# Substitutions in an antibody Fv directed at an NTF2 family protein

## The starting design

The target was a nuclear transport factor 2 (NTF2) family protein from a Chloroflexota bacterium, possibly a single domain of it.

Target sequence: MPIDEQELIDLQNDWMDAWQRQDRARLEVILAPEFTLTSARTDQLVDRAEWLRLLDAVKAESFAYSEFRIDVFGDAAVVRSRLTQVATVGDQRWDATFALTDVWIRRHGRWQVVARHSSNPPSQAFTD

Starting Fv: VH: EVQLQQSGAELVRPGASVKLSCTASGFTSTDYNDHWVKQRPEQGLEWIGRIDPATGNTRYAPKFQDKATITADTSSNTAYLQLSSLTSEDTAVYYCTRWLVDIFFLVVYWGQGTTLTVSS VL: DIQMTQTTSSLSASLGDRVTISCRASQDITFLLNWYQQKPDGTVKLLIYYSDILSSGVPSRFSGSGSGTDYSLTISNLEQEDIATYFCQQFDRVPATFGGGTKVEIK

In silico complex, binder last:
């Protein structure tokens, strides 16, 4: 496995680990200043400041990545994955799997994530 | 498009029980909770309780703990609200809502409401 | 239980006005607060969640703000279709209580 792909896998996991620990200082290193989050369910963007605000309320209990596909283009990378996440917000708890696309940029010798898009995976059973 | 379709209006006598239903269509997420809300004129909206259909776990407002029973049938994508020992205080419109989370996003869908009239 | 208070039960405004609706929680709810619009026909829609994030399909003239105990919903340019009753709801703790509602009318 190329060194950059392994580093990006490690960073994907470090991101969620830091979220789970509520390690704001580490998250500010991982998230690029330009970071945005989008979802298939809304027209709105969640920028870095809003994502960090939501850290105070959205508590990750557990997470697991699977199905990594990583394409590195010099100092840019596209990381596709599935993320299974158990989390709580207020009195709500959920256990869900998301299809993710993450865009990373290397600057000053360090990768930072600049975008995440999430969707629900489609049904895998096609009826013919 | 996600839609919550609630059962039709009910006219019942005091002391009876009633079971209201709420069926979701166009819904593909497996992570959700269903809530029930009561609305009387001049009383505003009151949260009754919720169910996590995946586990069957329920939570109720204390006021409704001996009045309401919330159940769900995941195979039919339907949530139920049973109200017992009906009185005139139970006359209201009852809404179901479905809550789902998509990594830092919250979506809340509302049913159209069911009018319950308790009349002697 | 967390009590949610909307001190203004009814307000009158002209088309094009900026309208602000207040909601106060009896305890810190962080920002775990939704705003809903209930039309006269009883139809209810989510407008704002997490105090300030606009729900999909909601016009940008709606906005929310606040944290801790004090929250507000603003309509920057009132339109005819915005005539409705607006409710806040906290979901930090069970029971997930609602404010009493604020009815917006045309004067």
């Amino acid at each position: 496995m190329p060194i950059d792909e392994q580093e990006l896998i490690d960073l994907q996991n470090d991101w969620m680990d830091a979220w789970q620990r509520q390690d704001r200082a580490r998250l500010e290193v991982i998230l690029a200043p330009e970071f945005t989050l989008t979802s298939a369910r809304t027209d709105q963007l969640v920028d870095r400041a809003e994502w960090l605000r939501l850290l105070d309320a959205v508590k990750a209990e557990s997470f697991a990545y699977s199905e990594f596909r990583i394409d590195v283009f010099g100092d840019a990378a596209v990381v596709r994955s599935r993320l299974t996440q158990v989390a709580t917000v207020g009195d709500q708890r959920w256990d869900a799997t998301f299809a993710l696309t993450d865009v990373w940029i290397r600057r000053h010798g360090r990768w930072q994530v600049v975008a995440r898009h999430s969707s629900n995976p489609p049904s895998q059973a096609f009826t013919d | 498009e996600v839609q919550l379709q609630q059962s039709g209006a009910e006219l019942v006598r005091p002391g009876a029980s009633v079971k209201l239903s709420c069926t979701a269509s166009g819904f593909t997420s497996t992570d959700y909770n269903d809530h029930w809300v009561k609305q009387r004129p001049e009383q505003g909206l009151e949260w009754i309780g919720r169910i996590d259909p995946a586990t069957g776990n329920t939570r109720y407002a204390p006021k409704f703990q001996d009045k309401a029973t919330i159940t769900a049938d995941t195979s039919s994508n339907t949530a139920y609200l049973q109200l017992s020992s009906l009185t005139s205080e139970d006359t209201a419109v009852y809404y179901c809502t479905r809550w789902l989370v998509d990594i830092f996003f919250l979506v809340v869908y509302w049913g159209q409401g069911t009018t319950l009239t308790v009349s002697s | 239980d967390i009590q949610m208070t909307q001190t203004t039960s009814s307000l009158s405004a002209s088309l094009g006005d900026r309208v602000t609706i207040s909601c106060r929680a009896s305890q810190d709810i962080t920002f775990l607060l939704n705003w809903y619009q209930q039309k006269p026909d009883g139809t209810v829609k989510l407008l704002i969640y997490y105090s300030d994030i606009l729900s999909s399909g909601v016009p940008s003239r709606f906005s929310g703000s606040g944290s801790g105990t004090d929250y507000s919903l603003t309509i920057s340019n009132l339109e005819q279709e915005d005539i409705a009753t607006y409710f806040c709801q906290q979901f930090d703790r069970v029971p997930a209580t609602f404010g009493g509602g604020t009815k917006v009318e045309i004067k």

All structures and outcomes were computed, and none was confirmed by experiment. Antibody residues carry H: or L: for the heavy or light chain and are numbered sequentially along each; residues without a prefix belong to the target.

In the starting model, CDR-H3 lay across the target's strands and the loop around Arg41. H:Asp102 formed a salt bridge with Arg41, while H:Phe104 and H:Phe105 covered a largely hydrophobic patch around Leu37. CDR-L1 and CDR-L2 rested against the helix bearing Glu50, Arg53 and Leu54. H:Arg50 and CDR-L3 met Asp91 on another loop. This design was the first lead.

## L:Tyr50 to Arg

The variant carrying L:Tyr50 to Arg showed a loss of predicted affinity. This CDR-L2 tyrosine had packed against Leu54 and Val89 and made a backbone hydrogen bond to Arg53. Arginine kept all but the Val89 contact, and H:Asp102 lost its hydrogen bond to Ser118. A positive charge may be unwelcome between Arg53 and hydrophobic side chains.

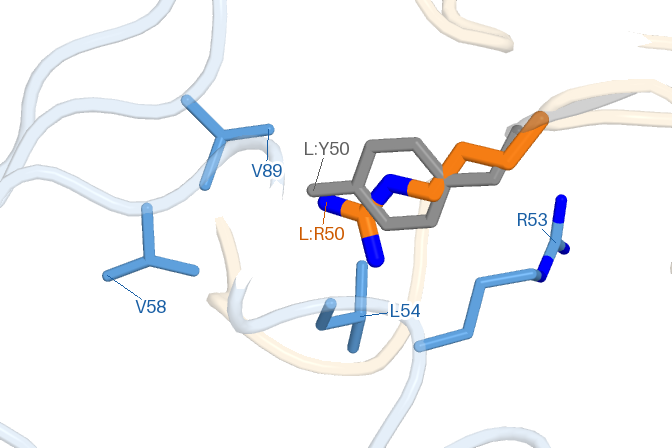
L:Tyr50 to Arg beside Arg53, Leu54 and Val89, with the old side chain gray, the new one orange and target residues blue. Only one of the repeated predictions is pictured each time, with dashes for its possible hydrogen bonds; some don't hold up in repeat predictions, and the text doesn't count them.

## H:Ser29 to Arg, H:Arg50 to Asp and H:Ile103 to Val

Adding these three substitutions to the current lead made little difference to predicted binding. H:Arg29, in CDR-H1, found no stable partner, and H:Val103 rested on Phe98 as isoleucine had. H:Asp50 gave up the salt bridge and hydrogen bond to Asp91, but H:Arg59 now bonded to that residue's backbone, perhaps compensating.

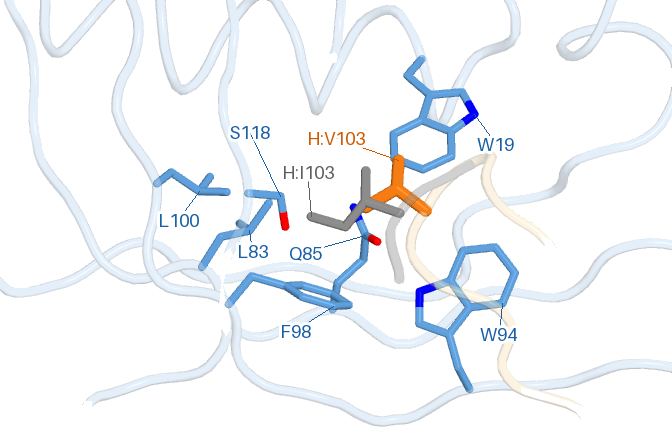
H:Ile103 to Val near Trp94, Phe98 and Ser118.

## H:Ser29 to Arg, L:Phe31 to Trp and L:Leu32 to Phe

Under these substitutions, the modelled interface became weaker. The larger CDR-L1 side chains kept their predecessors' contacts with the helix and Val89, and L:Phe32 also reached Gly90. H:Arg29 hydrogen-bonded to Asn120 but lay near the positive Arg41. Repulsion or crowding may have outweighed the added contacts, though no single substitution can be blamed.

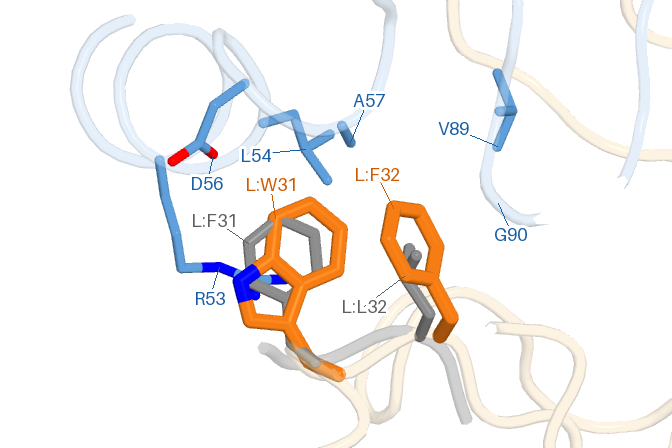
L:Phe31 to Trp and L:Leu32 to Phe beside Arg53, Leu54, Ala57 and Val89.

## L:Tyr50 to Leu

Predicted binding held with L:Tyr50 to Leu. Leucine retained the backbone hydrogen bond to Arg53 but no longer packed against Leu54 or Val89, so the ring appeared dispensable. H:Asp102 lost the same contacts as in the L:Arg50 design. The differing outcomes therefore suggest that charge mattered more here than packing.

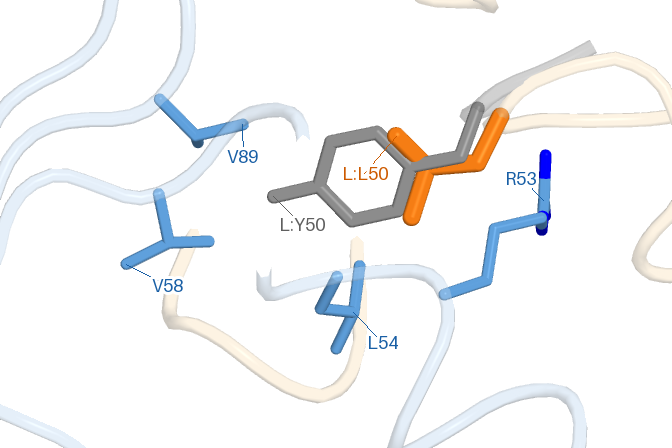
L:Tyr50 to Leu near Arg53, Leu54 and Val89.

## L:Tyr50 to Glu

Swapping in glutamate for L:Tyr50 gave a far weaker predicted binder. The complex could not be modelled with confidence, so its contacts offered no explanation. Although Arg53 might seem a natural partner, a carboxylate beside Leu54 and Val89 could be costly to strip of water. Neither charge had suited this position.

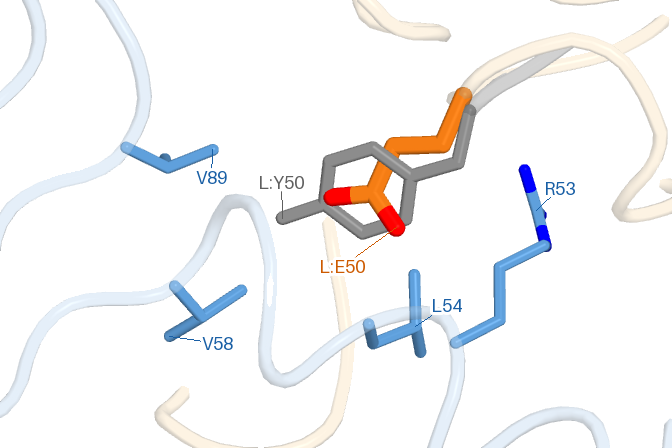
L:Tyr50 to Glu, laid onto the earlier design's pose, near Arg53, Leu54 and Val89.

## H:Asp102 to Phe

The H:Asp102 to Phe variant suffered a large loss of predicted affinity. Phenylalanine still packed against Arg41 and Phe98, but could replace neither the Arg41 salt bridge nor the hydrogen bonds to Ser39 and Ser118. A bulky nonpolar ring probably left these polar groups poorly satisfied.

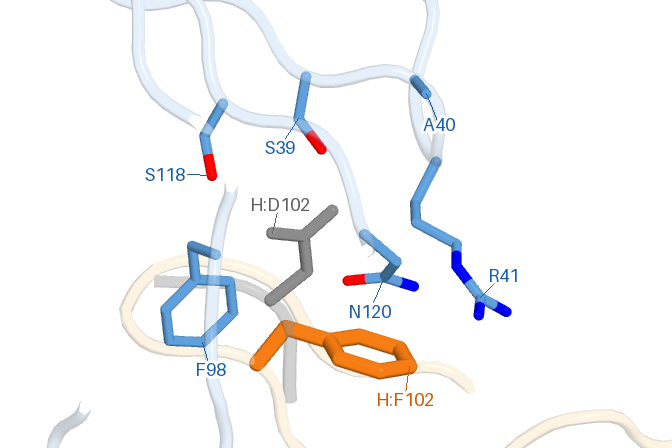
H:Asp102 to Phe among Ser39, Arg41, Phe98 and Ser118.

## H:Ser29 to Tyr, H:Asp31 to Ile and L:Phe31 to Glu

Adding this set weakened predicted binding. H:Tyr29 packed against Arg41 and Asn120, which serine had only grazed, and hydrogen-bonded to Asn120. H:Ile31 touched Trp94 in place of Ala96. L:Glu31 traded packing on Arg53, Leu54 and Ala57 for a salt bridge to Arg53, while L:Tyr50 and L:Ile53 also lost helix contacts. An exposed ion pair may have been poor payment for that packing.

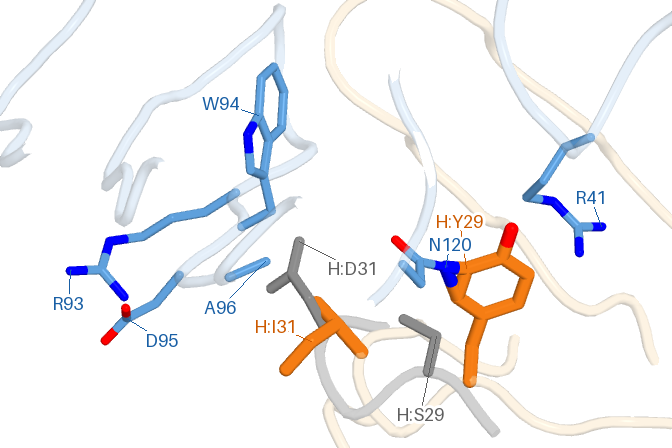
H:Asp31 to Ile and H:Ser29 to Tyr near Arg41, Trp94, Ala96 and Asn120.

## H:Asn33 to Gln, H:Phe104 to Tyr and L:Ser51 to Glu

Under these substitutions, the modelled interface was neither stronger nor weaker. H:Gln33 packed against Gln92 instead of hydrogen-bonding to it. H:Tyr104 lost Trp19 and Val58 but gained a hydrogen bond to Trp51, and L:Glu51 turned a hydrogen bond with Arg53 into a salt bridge. These modest exchanges may have balanced out.

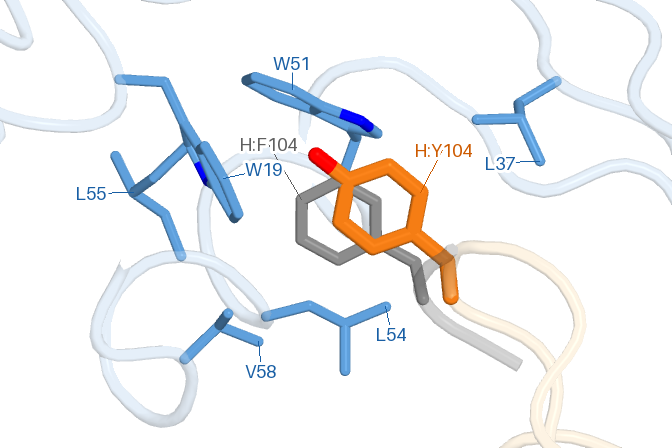
H:Phe104 to Tyr beside Leu37, Trp51 and Leu54.

## H:Arg50 to Leu, L:Ile53 to Tyr and L:Asp92 to Pro

Predicted binding worsened with this combination. L:Tyr53 added Val46 to the existing Glu50 contact, and L:Pro92 in CDR-L3 reached Val89. H:Leu50, however, abandoned Asp91, and H:Trp99 lost its packing on Gln92. Unlike in the H:Asp50 design, H:Arg59 did not step in, so a looser hold on this loop may have contributed.

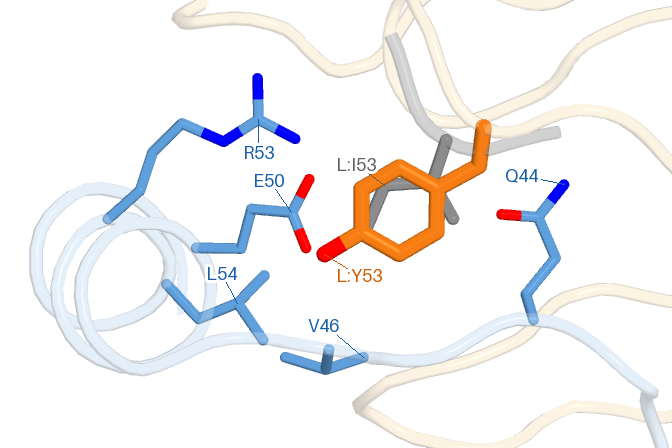
L:Ile53 to Tyr near Val46, Glu50 and Arg53.

## H:Ser29 to Asp, H:Asp102 to Gln and L:Asp52 to Trp

Swapping in these residues gave a design predicted to bind much like the current lead. H:Gln102 lost the Arg41 salt bridge but hydrogen-bonded to Ser39 and Asn120, while H:Asp29 supplied a new bridge to Arg41. L:Trp52 exchanged an Arg53 salt bridge and an awkward like charge near Glu50 for helix packing and a hydrogen bond to Glu50. H:102 thus seemed able to accept a neutral polar residue, at least in this company.

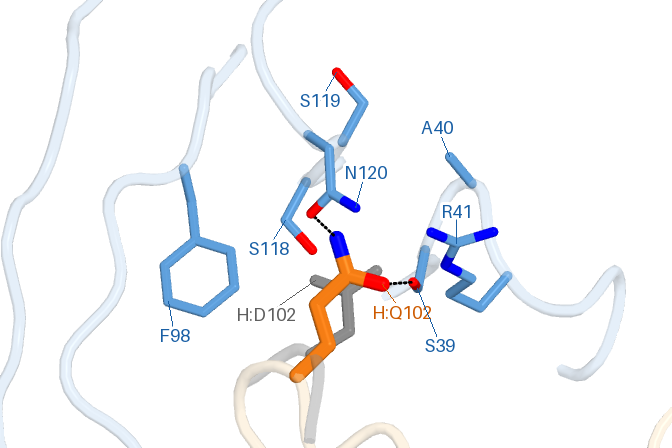
H:Asp102 to Gln among Ser39, Arg41, Phe98 and Asn120.

## H:Ile103 to Lys, L:Tyr50 to Pro and L:Asp52 to Ser

The variant with these substitutions lost predicted affinity, and the Fv shifted on the target. H:Lys103 kept the Phe98 contact and hydrogen-bonded to Gln85, but approached the positive Arg116. L:Pro50 lost the tyrosine's contacts, and L:Ser52 bonded to Glu50 instead of bridging to Arg53. Both the repulsion and the loosened hold on Arg53 were plausible causes.

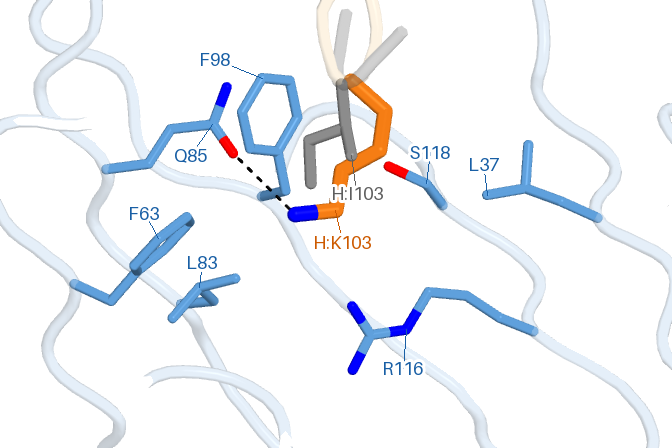
H:Ile103 to Lys near Gln85, Phe98, Arg116 and Ser118.

## H:Ser29 to Tyr, H:Asn33 to Tyr and H:Phe105 to Gly

Adding these substitutions made predicted binding tighter, and this design became the current lead. H:Tyr29 packed against Asn120. H:Tyr33 replaced a hydrogen bond to Gln92 with packing on it and a bond to the Arg93 backbone. Nearby, H:Arg59 gained a salt bridge to Asp91.

H:Gly105 surrendered extensive packing on Leu37, Thr38, Ser39, Thr42 and Val46, and CDR-H3 settled differently. H:Asp102 lost its bonds to both serines, while H:Phe104 now lay against Phe98, Arg116 and Ser118 and made a backbone hydrogen bond to Ser39. Glycine may have allowed this rearrangement, but its effect could not be separated from that of the tyrosines.

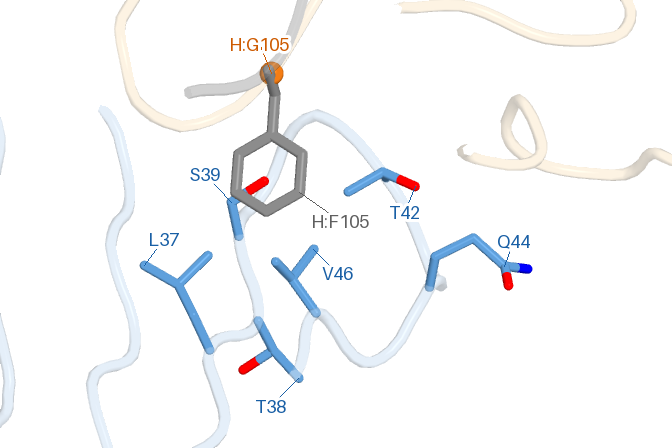
H:Phe105 to Gly beside Leu37, Thr38, Ser39, Thr42 and Val46.

## L:Ile53 to Val

Under L:Ile53 to Val, the modelled interface became weaker than that of the new lead. Isoleucine had packed against Glu50, whereas valine, one carbon shorter, only brushed Gln44, Glu50 and Arg53. The position apparently needed enough reach to meet the helix.

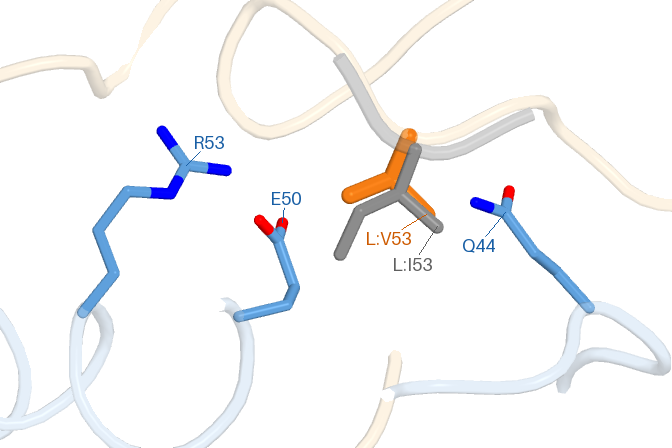
L:Ile53 to Val near Gln44, Glu50 and Arg53.

## H:Val101 to Met

Predicted binding held with H:Val101 to Met. Methionine preserved the packing on Gln92 and Trp94 and added a backbone hydrogen bond to Arg41. H:Asp31 gained a salt bridge to Arg41 but released Trp94 and the Asp95 backbone. Contacts seemed to be redistributed without net benefit, and valine was retained.

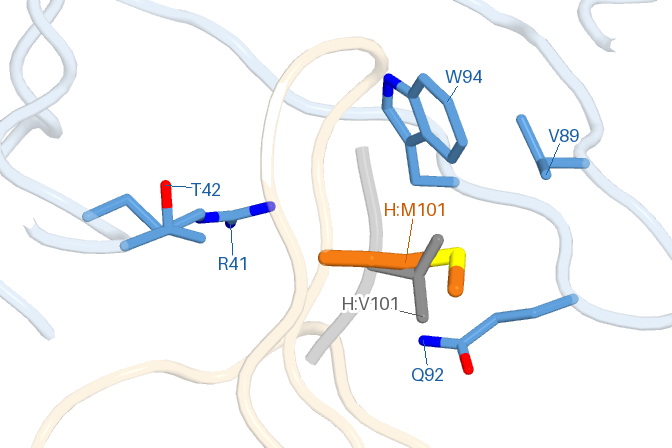
H:Val101 to Met beside Arg41, Gln92 and Trp94.

## H:Asp31 to Trp, H:Asp102 to Ile and H:Phe104 to Leu

Swapping in these hydrophobic residues produced a far weaker predicted binder. H:Trp31 kept the bond to the Asp95 backbone but packed on Asp95 and Ala96 instead of Trp94. H:Ile102 lost the Arg41 salt bridge and its packing on Trp94 and Phe98. H:Leu104 stayed with Leu37 and Trp51 but left Ser39, Phe98 and Ser118. The result echoed H:Asp102 to Phe, making H:Ile102 a likely contributor.

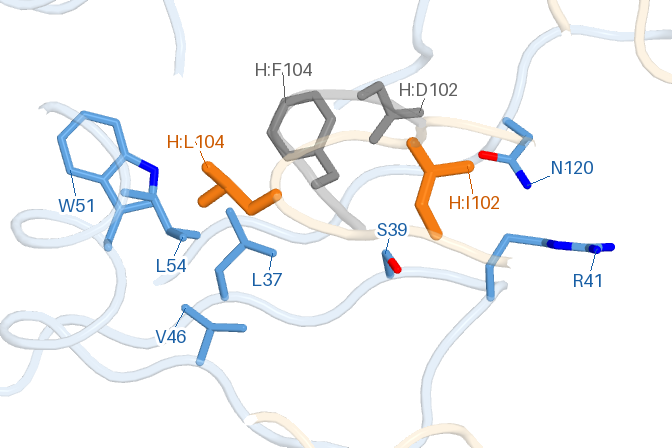
H:Phe104 to Leu and H:Asp102 to Ile near Leu37, Ser39, Arg41 and Trp51.

## H:Phe104 to His

The H:Phe104 to His variant gained predicted affinity and became the current lead. Histidine gave up packing on Leu37, Trp51, Leu100 and Arg116, but kept Phe98, Ser118 and the backbone bond to Ser39. It also hydrogen-bonded to Ser118. A smaller, polar ring probably suited this setting because it could both pack and satisfy the serine hydroxyl that H:Asp102 had released.

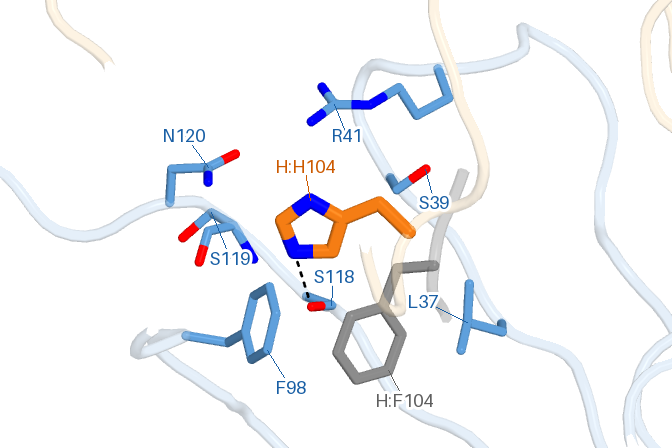
H:Phe104 to His near Ser39, Phe98 and Ser118.

## The final design

The best design overall carried H:Ser29 to Tyr, H:Asn33 to Tyr, H:Phe105 to Gly and H:Phe104 to His, with the light chain unchanged. It was predicted to bind better than the starting Fv, through a confidently modelled interface.

Final Fv: VH: EVQLQQSGAELVRPGASVKLSCTASGFTYTDYYDHWVKQRPEQGLEWIGRIDPATGNTRYAPKFQDKATITADTSSNTAYLQLSSLTSEDTAVYYCTRWLVDIHGLVVYWGQGTTLTVSS VL: DIQMTQTTSSLSASLGDRVTISCRASQDITFLLNWYQQKPDGTVKLLIYYSDILSSGVPSRFSGSGSGTDYSLTISNLEQEDIATYFCQQFDRVPATFGGGTKVEIK

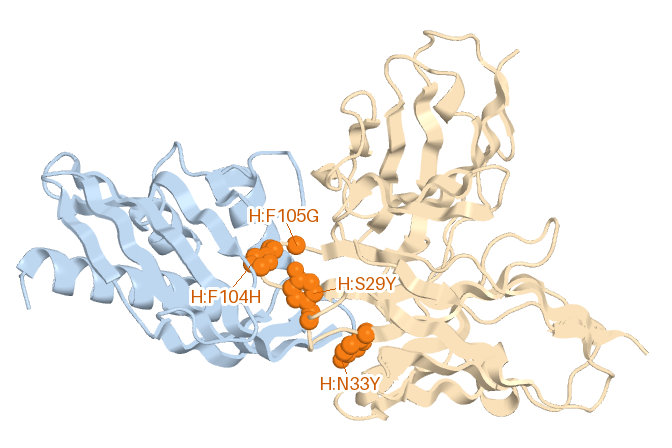
The whole final complex, with the target pale blue, the Fv pale orange and side chains that differ from the start as orange spheres.

## What this target wants from a binder

The predictions favored polar side chains where CDR-H3 met Ser39, Arg41 and Ser118: aspartate at H:102 to pair with Arg41 and, in the loop containing H:Gly105, histidine at H:104 to bond with Ser118. Hydrophobic residues at H:101 and H:103 supplied the surrounding packing. Tyrosines at H:29 and H:33 were favored as a set with that glycine, and arginines at H:50 and H:59 held Asp91.

Along the helix, the predictions favored an uncharged residue such as tyrosine or leucine at L:50 and the reach of isoleucine at L:53. Phenylalanine at L:31 provided packing, while L:Ser51 and L:Asp52 engaged Arg53.

The clearest things to avoid were a nonpolar residue at H:102, either charge at L:50 and valine at L:53. Positive charges close to Arg41 or Arg116 were also suspect, although they appeared only alongside other substitutions.